The binder, a nanobody, covers a patch of bacterial 3-dehydroquinate dehydratase formed by several helices and two adjoining loops. The surface is largely nonpolar, with a few acidic side chains among the hydrophobic ones.

Target sequence: MKKILVLNGPNLNKLGLREPEVYGSATLHDLEMMLANALPDLKFEFVQSNHEGTLIDALQQAEQNGFDGIIANFGGFSHTSVAILDALKLVSLPKVEVHFSNIHAREEFRERSLTAREMDGVIAGFGADSYLLGVLAVQSLLEKRAGKE

Starting nanobody: QVQLVESGGGSVQAGGSLRLSCAASGRTSSIYTMAWFRQAPGKERENVAVIWLSFDVTYYAESVKGRFTISRDNAKNTVYLQMNSLKPEDTAVYYCAAEPRRGGFPLYPEAYDYWGQGTQVTVSS

In silico complex, binder last:
């Protein structure tokens, strides 16, 4: 059973409060339940933090902790954090960046994801489905590696 | 513009089975997610199941997991809900929904742009 680390950066624990007309009372926990139930052959661990160092520690420890792949929404840190970018360089696991919104349809400073430079891919603009698609992308990368034989 | 039409509702005794159908018409090539919701009298509309059409991925609410199966027939643009081991608690109007908005959660009714008119399911003791 493959184990996937899901990282969520700043403010993502307040998801339902940000746009209640769209999300209603939806929470980060609802997203976690959706992923786990929809993809029951995968094991998930979810980490949300407003703290750069917590996200960095999770990245550094991911392989040692038995994870097979990573999906991450670094929130605002996607656009600003050299520290997270450098931590991603240390990670050899398949890793895909995800965003709820189309970051290319937002403010100019949000169009550029700094952390994306070290990701295997980026999926943005599909709401909660960006996470599902990100996990499927990681699965595809894992399957290709296994199929070398 | 998408139109959804549910069918297959009816009355059944507890332990019985029903199969609901949702036929989609119009601009169906833009639909990548469909779902079933239900609403009992005096209660809020709740998700029952979701299907992501392009990936053959399904989701079920805990109250129906193991008893209900969502499936599709691509040739007919139709999604089904097979309901087995029905309980009186399953009594509700069942709604088909399609195409969650960008930024929405497919488990919440507010996320969906298109809805059927509903079909009644009644499970007697």
């Amino acid at each position: 059973m493959k184990k996937i680390l899901v990282l969520n950066g700043p403010n993502l624990n307040k998801l339902g409060l940000r746009e209640p007309e769209v999300y209603g009372s939806a929470t980060l926990h609802d997203l976690e339940m959706m992923l786990a139930n929809a993809l029951p052959d995968l094991k998930f661990e979810f980490v949300q933090s407003n703290h750069e160092g917590t996200l960095i520690d999770a990245l550094q420890q991911a392989e040692q902790n038995g994870f097979d792949g990573i999906i991450a929404n670094f929130g605002g840190f996607s656009h600003t954090s050299v520290a997270i970018l450098d931590a991603l360089k240390l990670v050899s696991l398949p890793k895909v960046e995800v965003h709820f919104s189309n970051i290319h349809a937002r403010e100019e400073f949000r169009e550029r994801s700094l952390t994306a430079r070290e990701m295997d891919g980026v999926i943005a603009g599909f709401g909660a489905d960006s996470y599902l698609l990100g996990v499927l992308a990681v699965q595809s990368l894992l399957e290709k590696r296994a199929g070398k034989e | 513009q998408v139109q959804l039409v549910e069918s297959g509702g009816g009355s059944v005794q507890a332990g019985g089975s029903l199969r609901l159908s949702c036929a989609a018409s119009g601009r169906t090539s833009s639909i990548y997610t469909m779902a079933w919701f239900r609403q009992a009298p005096g209660k809020e509309r709740e998700n029952v199941a979701v299907i992501w059409l392009s990936f053959d991925v399904t989701y079920y609410a805990e109250s129906v997991k193991g008893r209900f199966t969502i499936s599709r027939d691509n040739a007919k643009n139709t999604v089904y809900l097979q309901m087995n081991s029905l309980k009186p608690e399953d009594t509700a109007v069942y709604y088909c929904a399609a195409e969650p908005r960008r930024g929405g959660f497919p488990l919440y009714p507010e996320a969906y742009d298109y809805w059927g008119q509903g079909t009644q399911v009644t499970v007697s003791s």

Residues are numbered sequentially along each chain, not by an antibody scheme. All structures and outcomes here come from computation, not from an assay.

At the outset, the binder's CDR2 lies against target helices bearing Met34, Ala38, Leu132 and Leu133, while CDR3 reaches from Met34 to the loops at Ala26 and Gly125. Each variant is compared with the parent sequence, the best design up to that point.

## Variant 1: T58S/Y59H

Carrying T58S/Y59H, the binder is predicted to attach much less firmly. In the parent, Tyr59 rests on the target's Met34 and Asn37, while Thr58 only grazes the surface. The variant cannot be placed reliably. Histidine may cover the methionine less well, but the two substitutions are not separated. The parent stays.

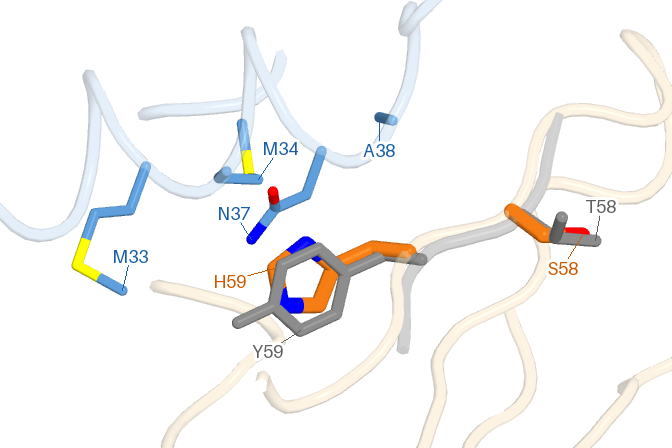
Y59H and T58S near target Met34, Asn37 and Ala38, with old side chains gray, new ones orange and target residues blue. Dashes in these pictures mark polar contacts in a single prediction; the text follows the consensus of the predictions, so the two can differ.

## Variant 2: Y32N/P106S/L107P

The Y32N/P106S/L107P mutant is modelled as strongly affinity-reducing. The binder's Pro106 and Leu107 both lean on target Met34, and Tyr32 in CDR1 has no steady contact. No dependable binding mode emerges for the variant. Moving a proline could reshape CDR3 while stripping nonpolar cover from Met34. The parent is kept.

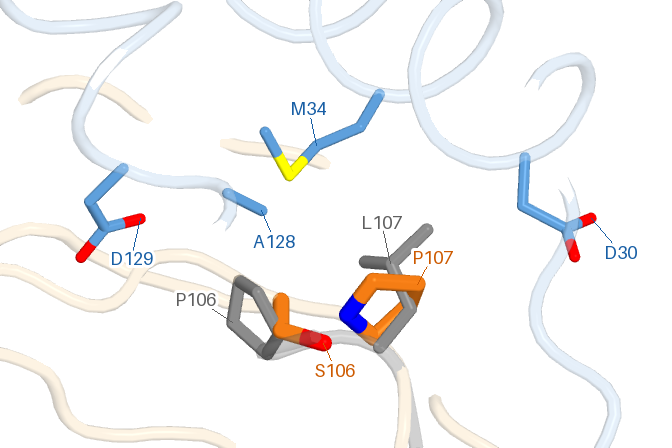
P106S and L107P, laid onto the parent's pose, near target Asp30 and Met34.

## Variant 3: R101N/F105L

With R101N/F105L, the binder is expected to bind less tightly. Its Phe105 sits among the target's Ala26, Leu31 and Ala128, whereas Arg101 merely brushes Glu21. The variant's position is uncertain. Leucine may fill that space less fully than a ring, though R101N could also contribute. Neither is kept.

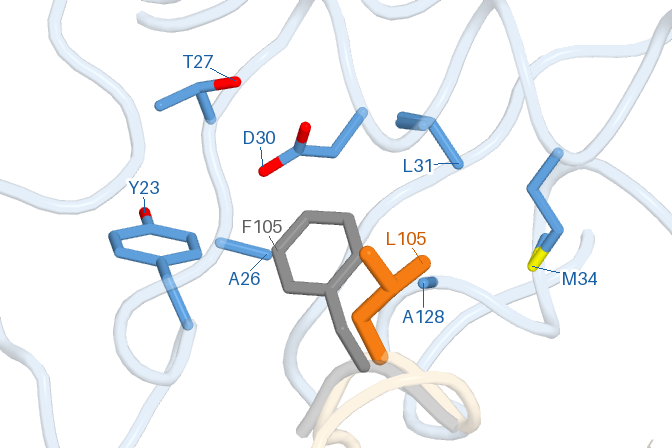
F105L among target Ala26, Leu31, Met34 and Ala128.

## Variant 4: R102H

Carrying R102H, the binder should attach about as firmly, according to the prediction. Arg102 in CDR3 hydrogen-bonds to the backbone of target Gly125. Histidine keeps that bond and also lies against Gly125 and Phe126, suggesting that this loop does not require arginine's charge. With no clear gain, Arg102 stays.

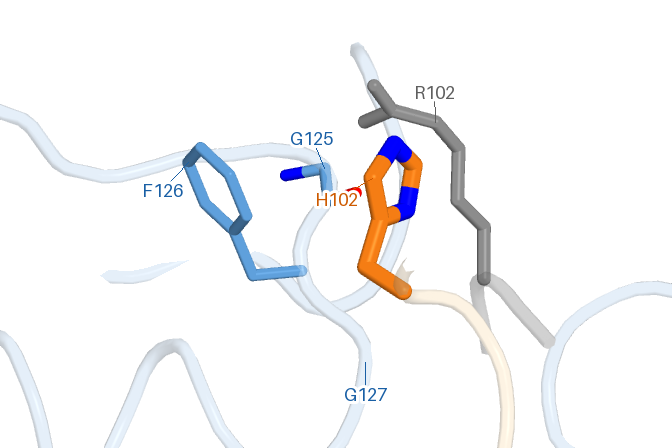
R102H beside target Gly125, Phe126 and Gly127.

## Variant 5: P106A

P106A is computed to be affinity-reducing. The parent's Pro106 touches target Met34, and with alanine the complex is no longer modelled with confidence. This lone substitution shows that the proline matters, perhaps because its ring both supplies nonpolar surface and stiffens CDR3. Pro106 is retained.

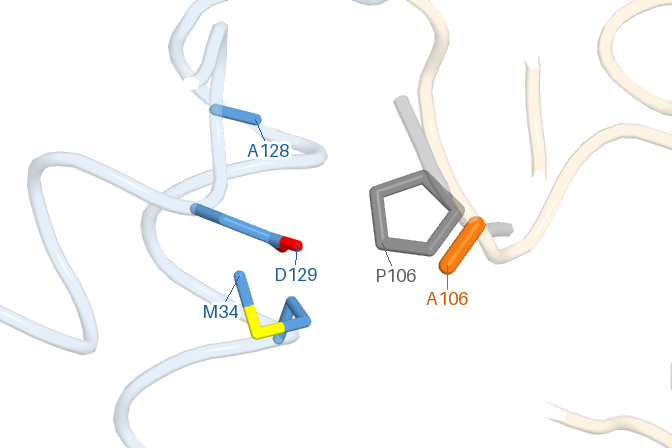
P106A near target Met34, Ala128 and Asp129.

## Variant 6: V57S/Y59G/P106R

With V57S/Y59G/P106R, the binder is expected to bind far less tightly. Val57 meets the target's Ala38, Tyr59 its Met34 and Asn37, and Pro106 its Met34. The variant finds no reliable placement. It probably loses much of its hold on this helix while bringing a charge next to the methionine. The parent stands.

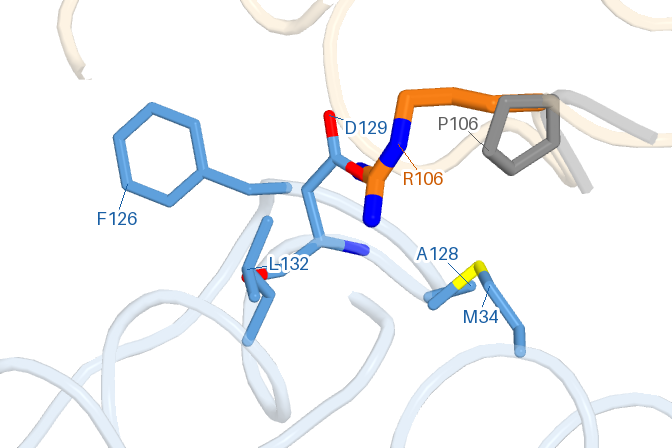
P106R, laid onto the parent's pose, near target Met34, Asp129 and Leu132.

## Variant 7: E99R/Y108F

Carrying E99R/Y108F, the binder is predicted to attach more firmly. Glu99 in CDR3 has no steady contact, but Arg99 forms a salt bridge with target Asp129. Phe108 gives up the tyrosine's hydrogen bond to target Asp30, stays on Ala26 and adds Ser25.

Elsewhere, the binder's Tyr32 settles against Asp129 and Arg102 against Phe126, while Trp52 leaves Ala38. Reversing a charge near an aspartate is a plausible source of the gain, although neither substitution is tested alone. This variant becomes the parent.

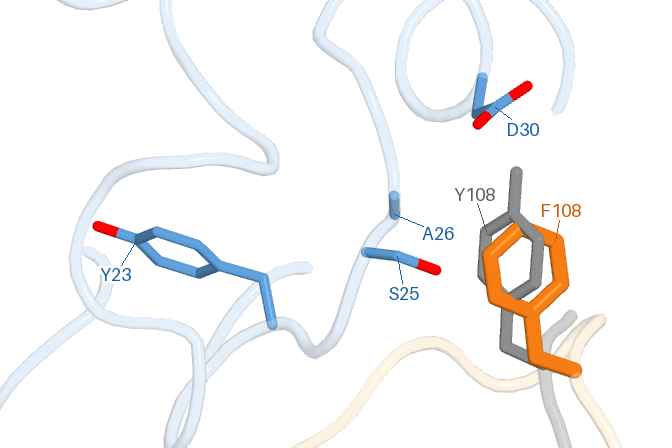
Y108F beside target Ser25, Ala26 and Asp30.

## Variant 8: F105E

The prediction classes F105E as strongly affinity-reducing. In the new parent, Phe105 nestles among the target's Ala26, Asp30, Leu31, Met34 and Ala128. With glutamate, no convincing complex forms. A carboxylate is likely a poor fit for a mostly nonpolar site that already has an aspartate beside it. Phe105 remains.

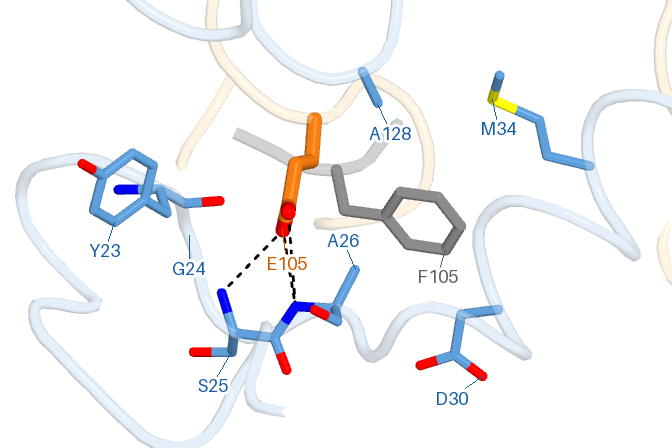
F105E near target Ala26, Asp30, Met34 and Ala128.

## Variant 9: Y32K/V57F/G104L

With Y32K/V57F/G104L, the binder is expected to bind much less tightly. Tyr32 lies on target Asp129, Val57 fits between Ala38, Leu132 and Leu136, and Gly104 skims Val22, Tyr23 and Ala128. The variant's placement is unresolved. Larger side chains at 57 and 104 may crowd the interface, but the loss cannot be assigned to one substitution. The parent is unchanged.

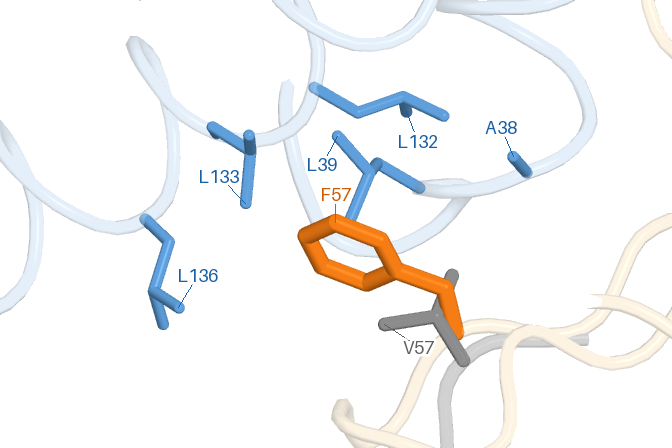
V57F among target Ala38, Leu132 and Leu136.

## Variant 10: P106L/F108Y

Carrying P106L/F108Y, the binder is modelled as attaching far less firmly. Pro106 contacts target Met34 and Phe108 contacts Ser25 and Ala26, but the variant has no trustworthy pose. Leucine is amply hydrophobic, so together with P106A this hints that proline's shape matters. The restored tyrosine may share responsibility. Both substitutions are dropped.

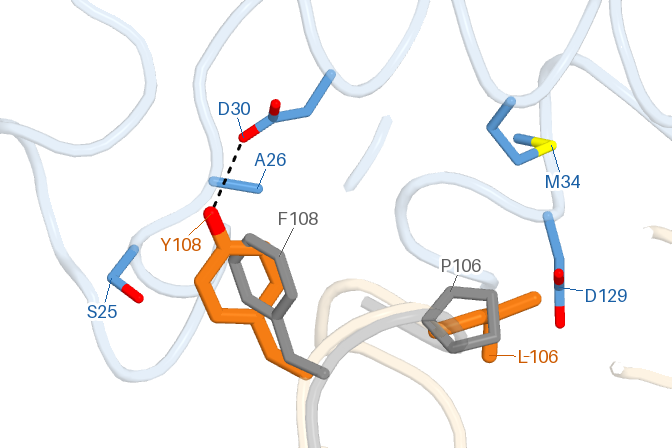
F108Y and P106L near target Ser25, Ala26, Asp30 and Met34.

## Variant 11: Y32W

Y32W is predicted to be affinity-enhancing. Tyr32 simply rests against target Asp129, whereas Trp32 hydrogen-bonds to it and lies on Phe126. The indole seems well suited to this spot, offering an NH donor to the carboxylate and a broad face to the aromatic neighbor. As the only substitution, it earns the credit and joins the parent sequence.

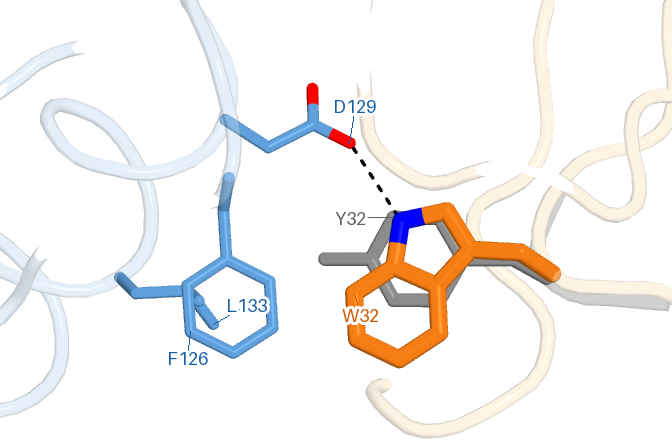
Y32W beside target Phe126, Asp129 and Leu133.

## Variant 12: W52L/R102K/F108M

With W52L/R102K/F108M, the binder is expected to bind far less tightly. Trp52 in CDR2 spans the target's Met34, Asp129 and Leu132 and hydrogen-bonds to Asp129. Arg102 now only grazes Gly125, and Phe108 covers Ser25 and Ala26. The variant cannot be positioned with confidence. Leucine lacks tryptophan's reach and donor group, making W52L a likely but unproven cause. The parent is retained.

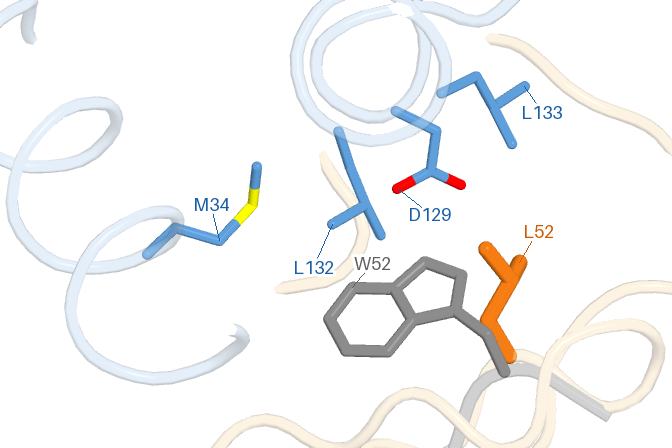
W52L among target Met34, Asp129 and Leu132.

## Variant 13: P100V/G103D/A111F

Carrying P100V/G103D/A111F, the binder is computed to attach more firmly. None of the three original CDR3 residues has a steady contact. Phe111 now reaches the target's Val22, Tyr23 and Gly24, Asp103 brushes Phe126 and Gly127, and Val100 stays clear of the target.

The binder's Gly104 also gains a backbone-to-backbone hydrogen bond with target Ala128. Both the added aromatic surface and a subtly adjusted loop could help, and this variant does not distinguish them. All three substitutions enter the parent.

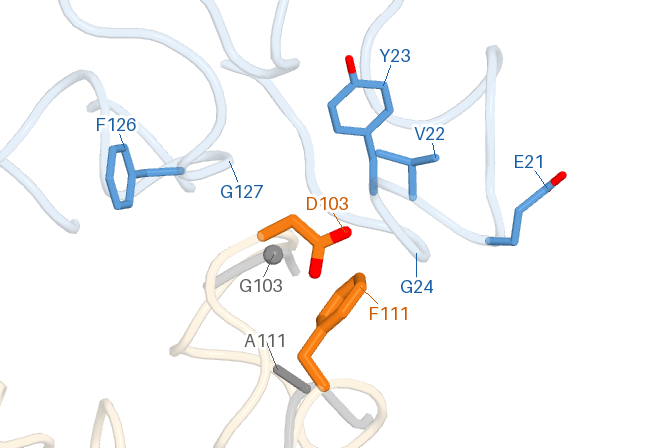
A111F and G103D near target Val22, Tyr23, Gly24, Phe126 and Gly127.

## Variant 14: F108Y/F111G

The F108Y/F111G mutant is modelled as affinity-reducing. Tyr108 keeps the phenylalanine's contacts with target Ala26 and Asp30, adds Ser25 and hydrogen-bonds to Asp30. Gly111, however, gives up the contacts with Val22, Tyr23 and Gly24, and the binder's Tyr59 loses Ala38. The restored hydrogen bond apparently does not make up for the lost surface. The parent stays.

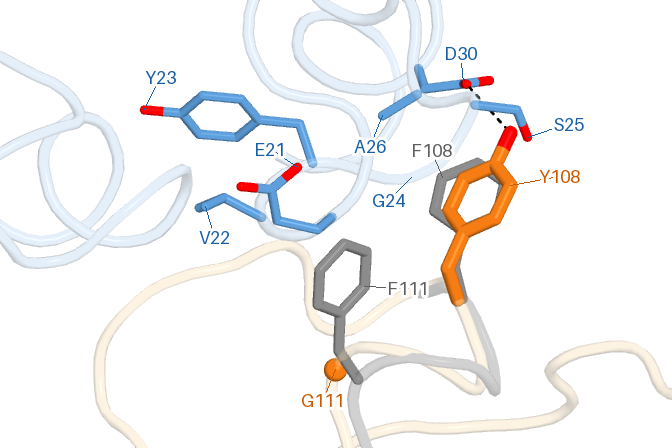
F108Y and F111G along target Val22, Tyr23, Gly24, Ala26 and Asp30.

## Variant 15: G104V

With G104V, the binder is expected to bind less tightly. Gly104's backbone hydrogen bond to target Ala128 disappears, and valine only skims Glu21 and Val22. Nearby contacts shift: Phe105 gains a backbone bond to Val22, Phe108 trades Asp30 for Gly24, Phe111 adds Glu21, and Tyr59 leaves Ala38. A branched side chain probably pushes CDR3 into a less favorable arrangement, so glycine is kept.

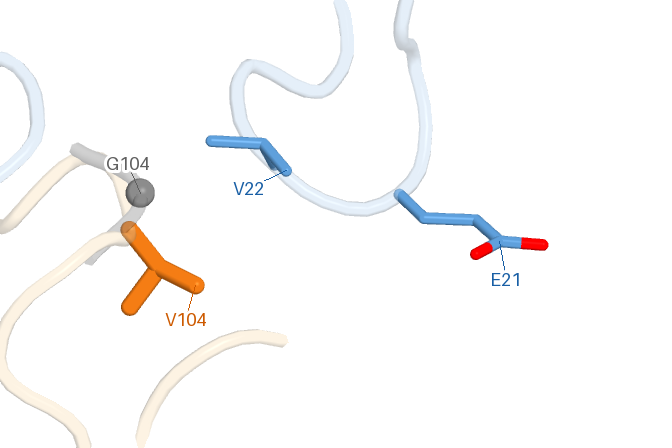
G104V beside target Glu21 and Val22.

## Variant 16: E110W/F111G

Carrying E110W/F111G, the binder is predicted to attach with about equal firmness. Gly111 again loses the target's Val22, Tyr23 and Gly24. This time Trp110 lies against Tyr23 and Gly24, where Glu110 only brushed Gly24 and Ser25. One aromatic ring seems able to stand in for the other. The parent is not replaced.

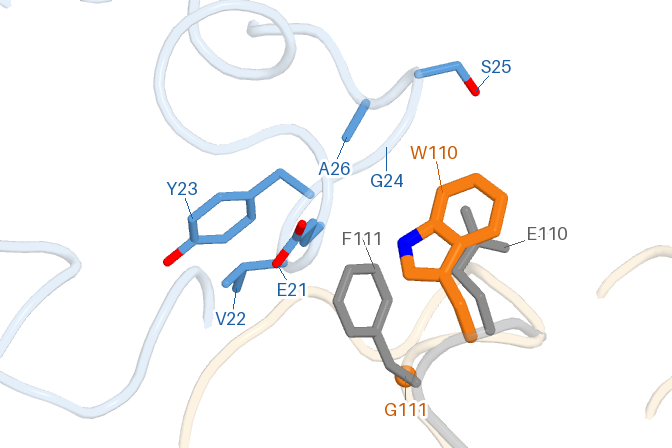
E110W and F111G near target Val22, Tyr23, Gly24 and Ser25.

## The resulting design

The best design is variant 13, which carries Y32W/E99R/P100V/G103D/Y108F/A111F relative to the start. It is predicted to bind far better than the starting nanobody, and its interface is modelled with confidence.

Final sequence: QVQLVESGGGSVQAGGSLRLSCAASGRTSSIWTMAWFRQAPGKERENVAVIWLSFDVTYYAESVKGRFTISRDNAKNTVYLQMNSLKPEDTAVYYCAARVRRDGFPLFPEFYDYWGQGTQVTVSS

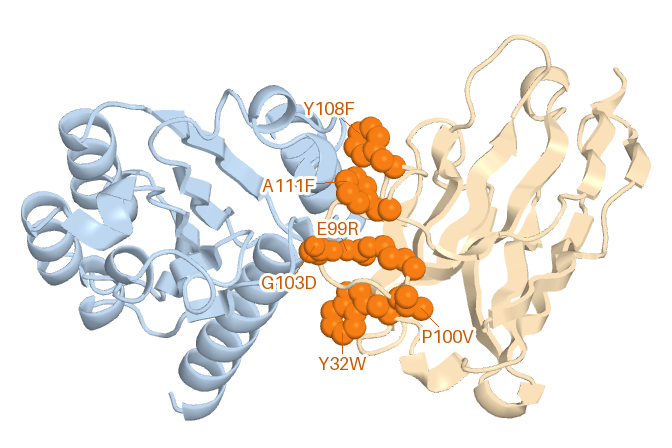
The whole final complex, with the target pale blue, the binder pale orange and the side chains that differ from the start as orange spheres.

## What this target wants

The predictions favor nonpolar cover for target Met34, supplied by the binder's Trp52, Tyr59, Phe105, Pro106 and Leu107, with Phe55 and Val57 against target Leu133 and Leu132. They also favor donors and positive charge around target Asp129: hydrogen bonds from Trp32 and Trp52, and a salt bridge from Arg99.

At the edge, the target's Val22 to Gly24 stretch appears to welcome an aromatic ring, from binder position 111 or possibly 110. Phe108 covers target Ala26 and Asp30 without needing a hydroxyl, and position 102, tested in the starting design, accepts histidine as well as arginine.

The clearest things to avoid, by these predictions, are an acid at binder position 105, the loss of Pro106 and a bulky side chain in place of Gly104. Changes at 52, 57 and 59 also call for caution, although they fare badly only in combinations and are never tested alone.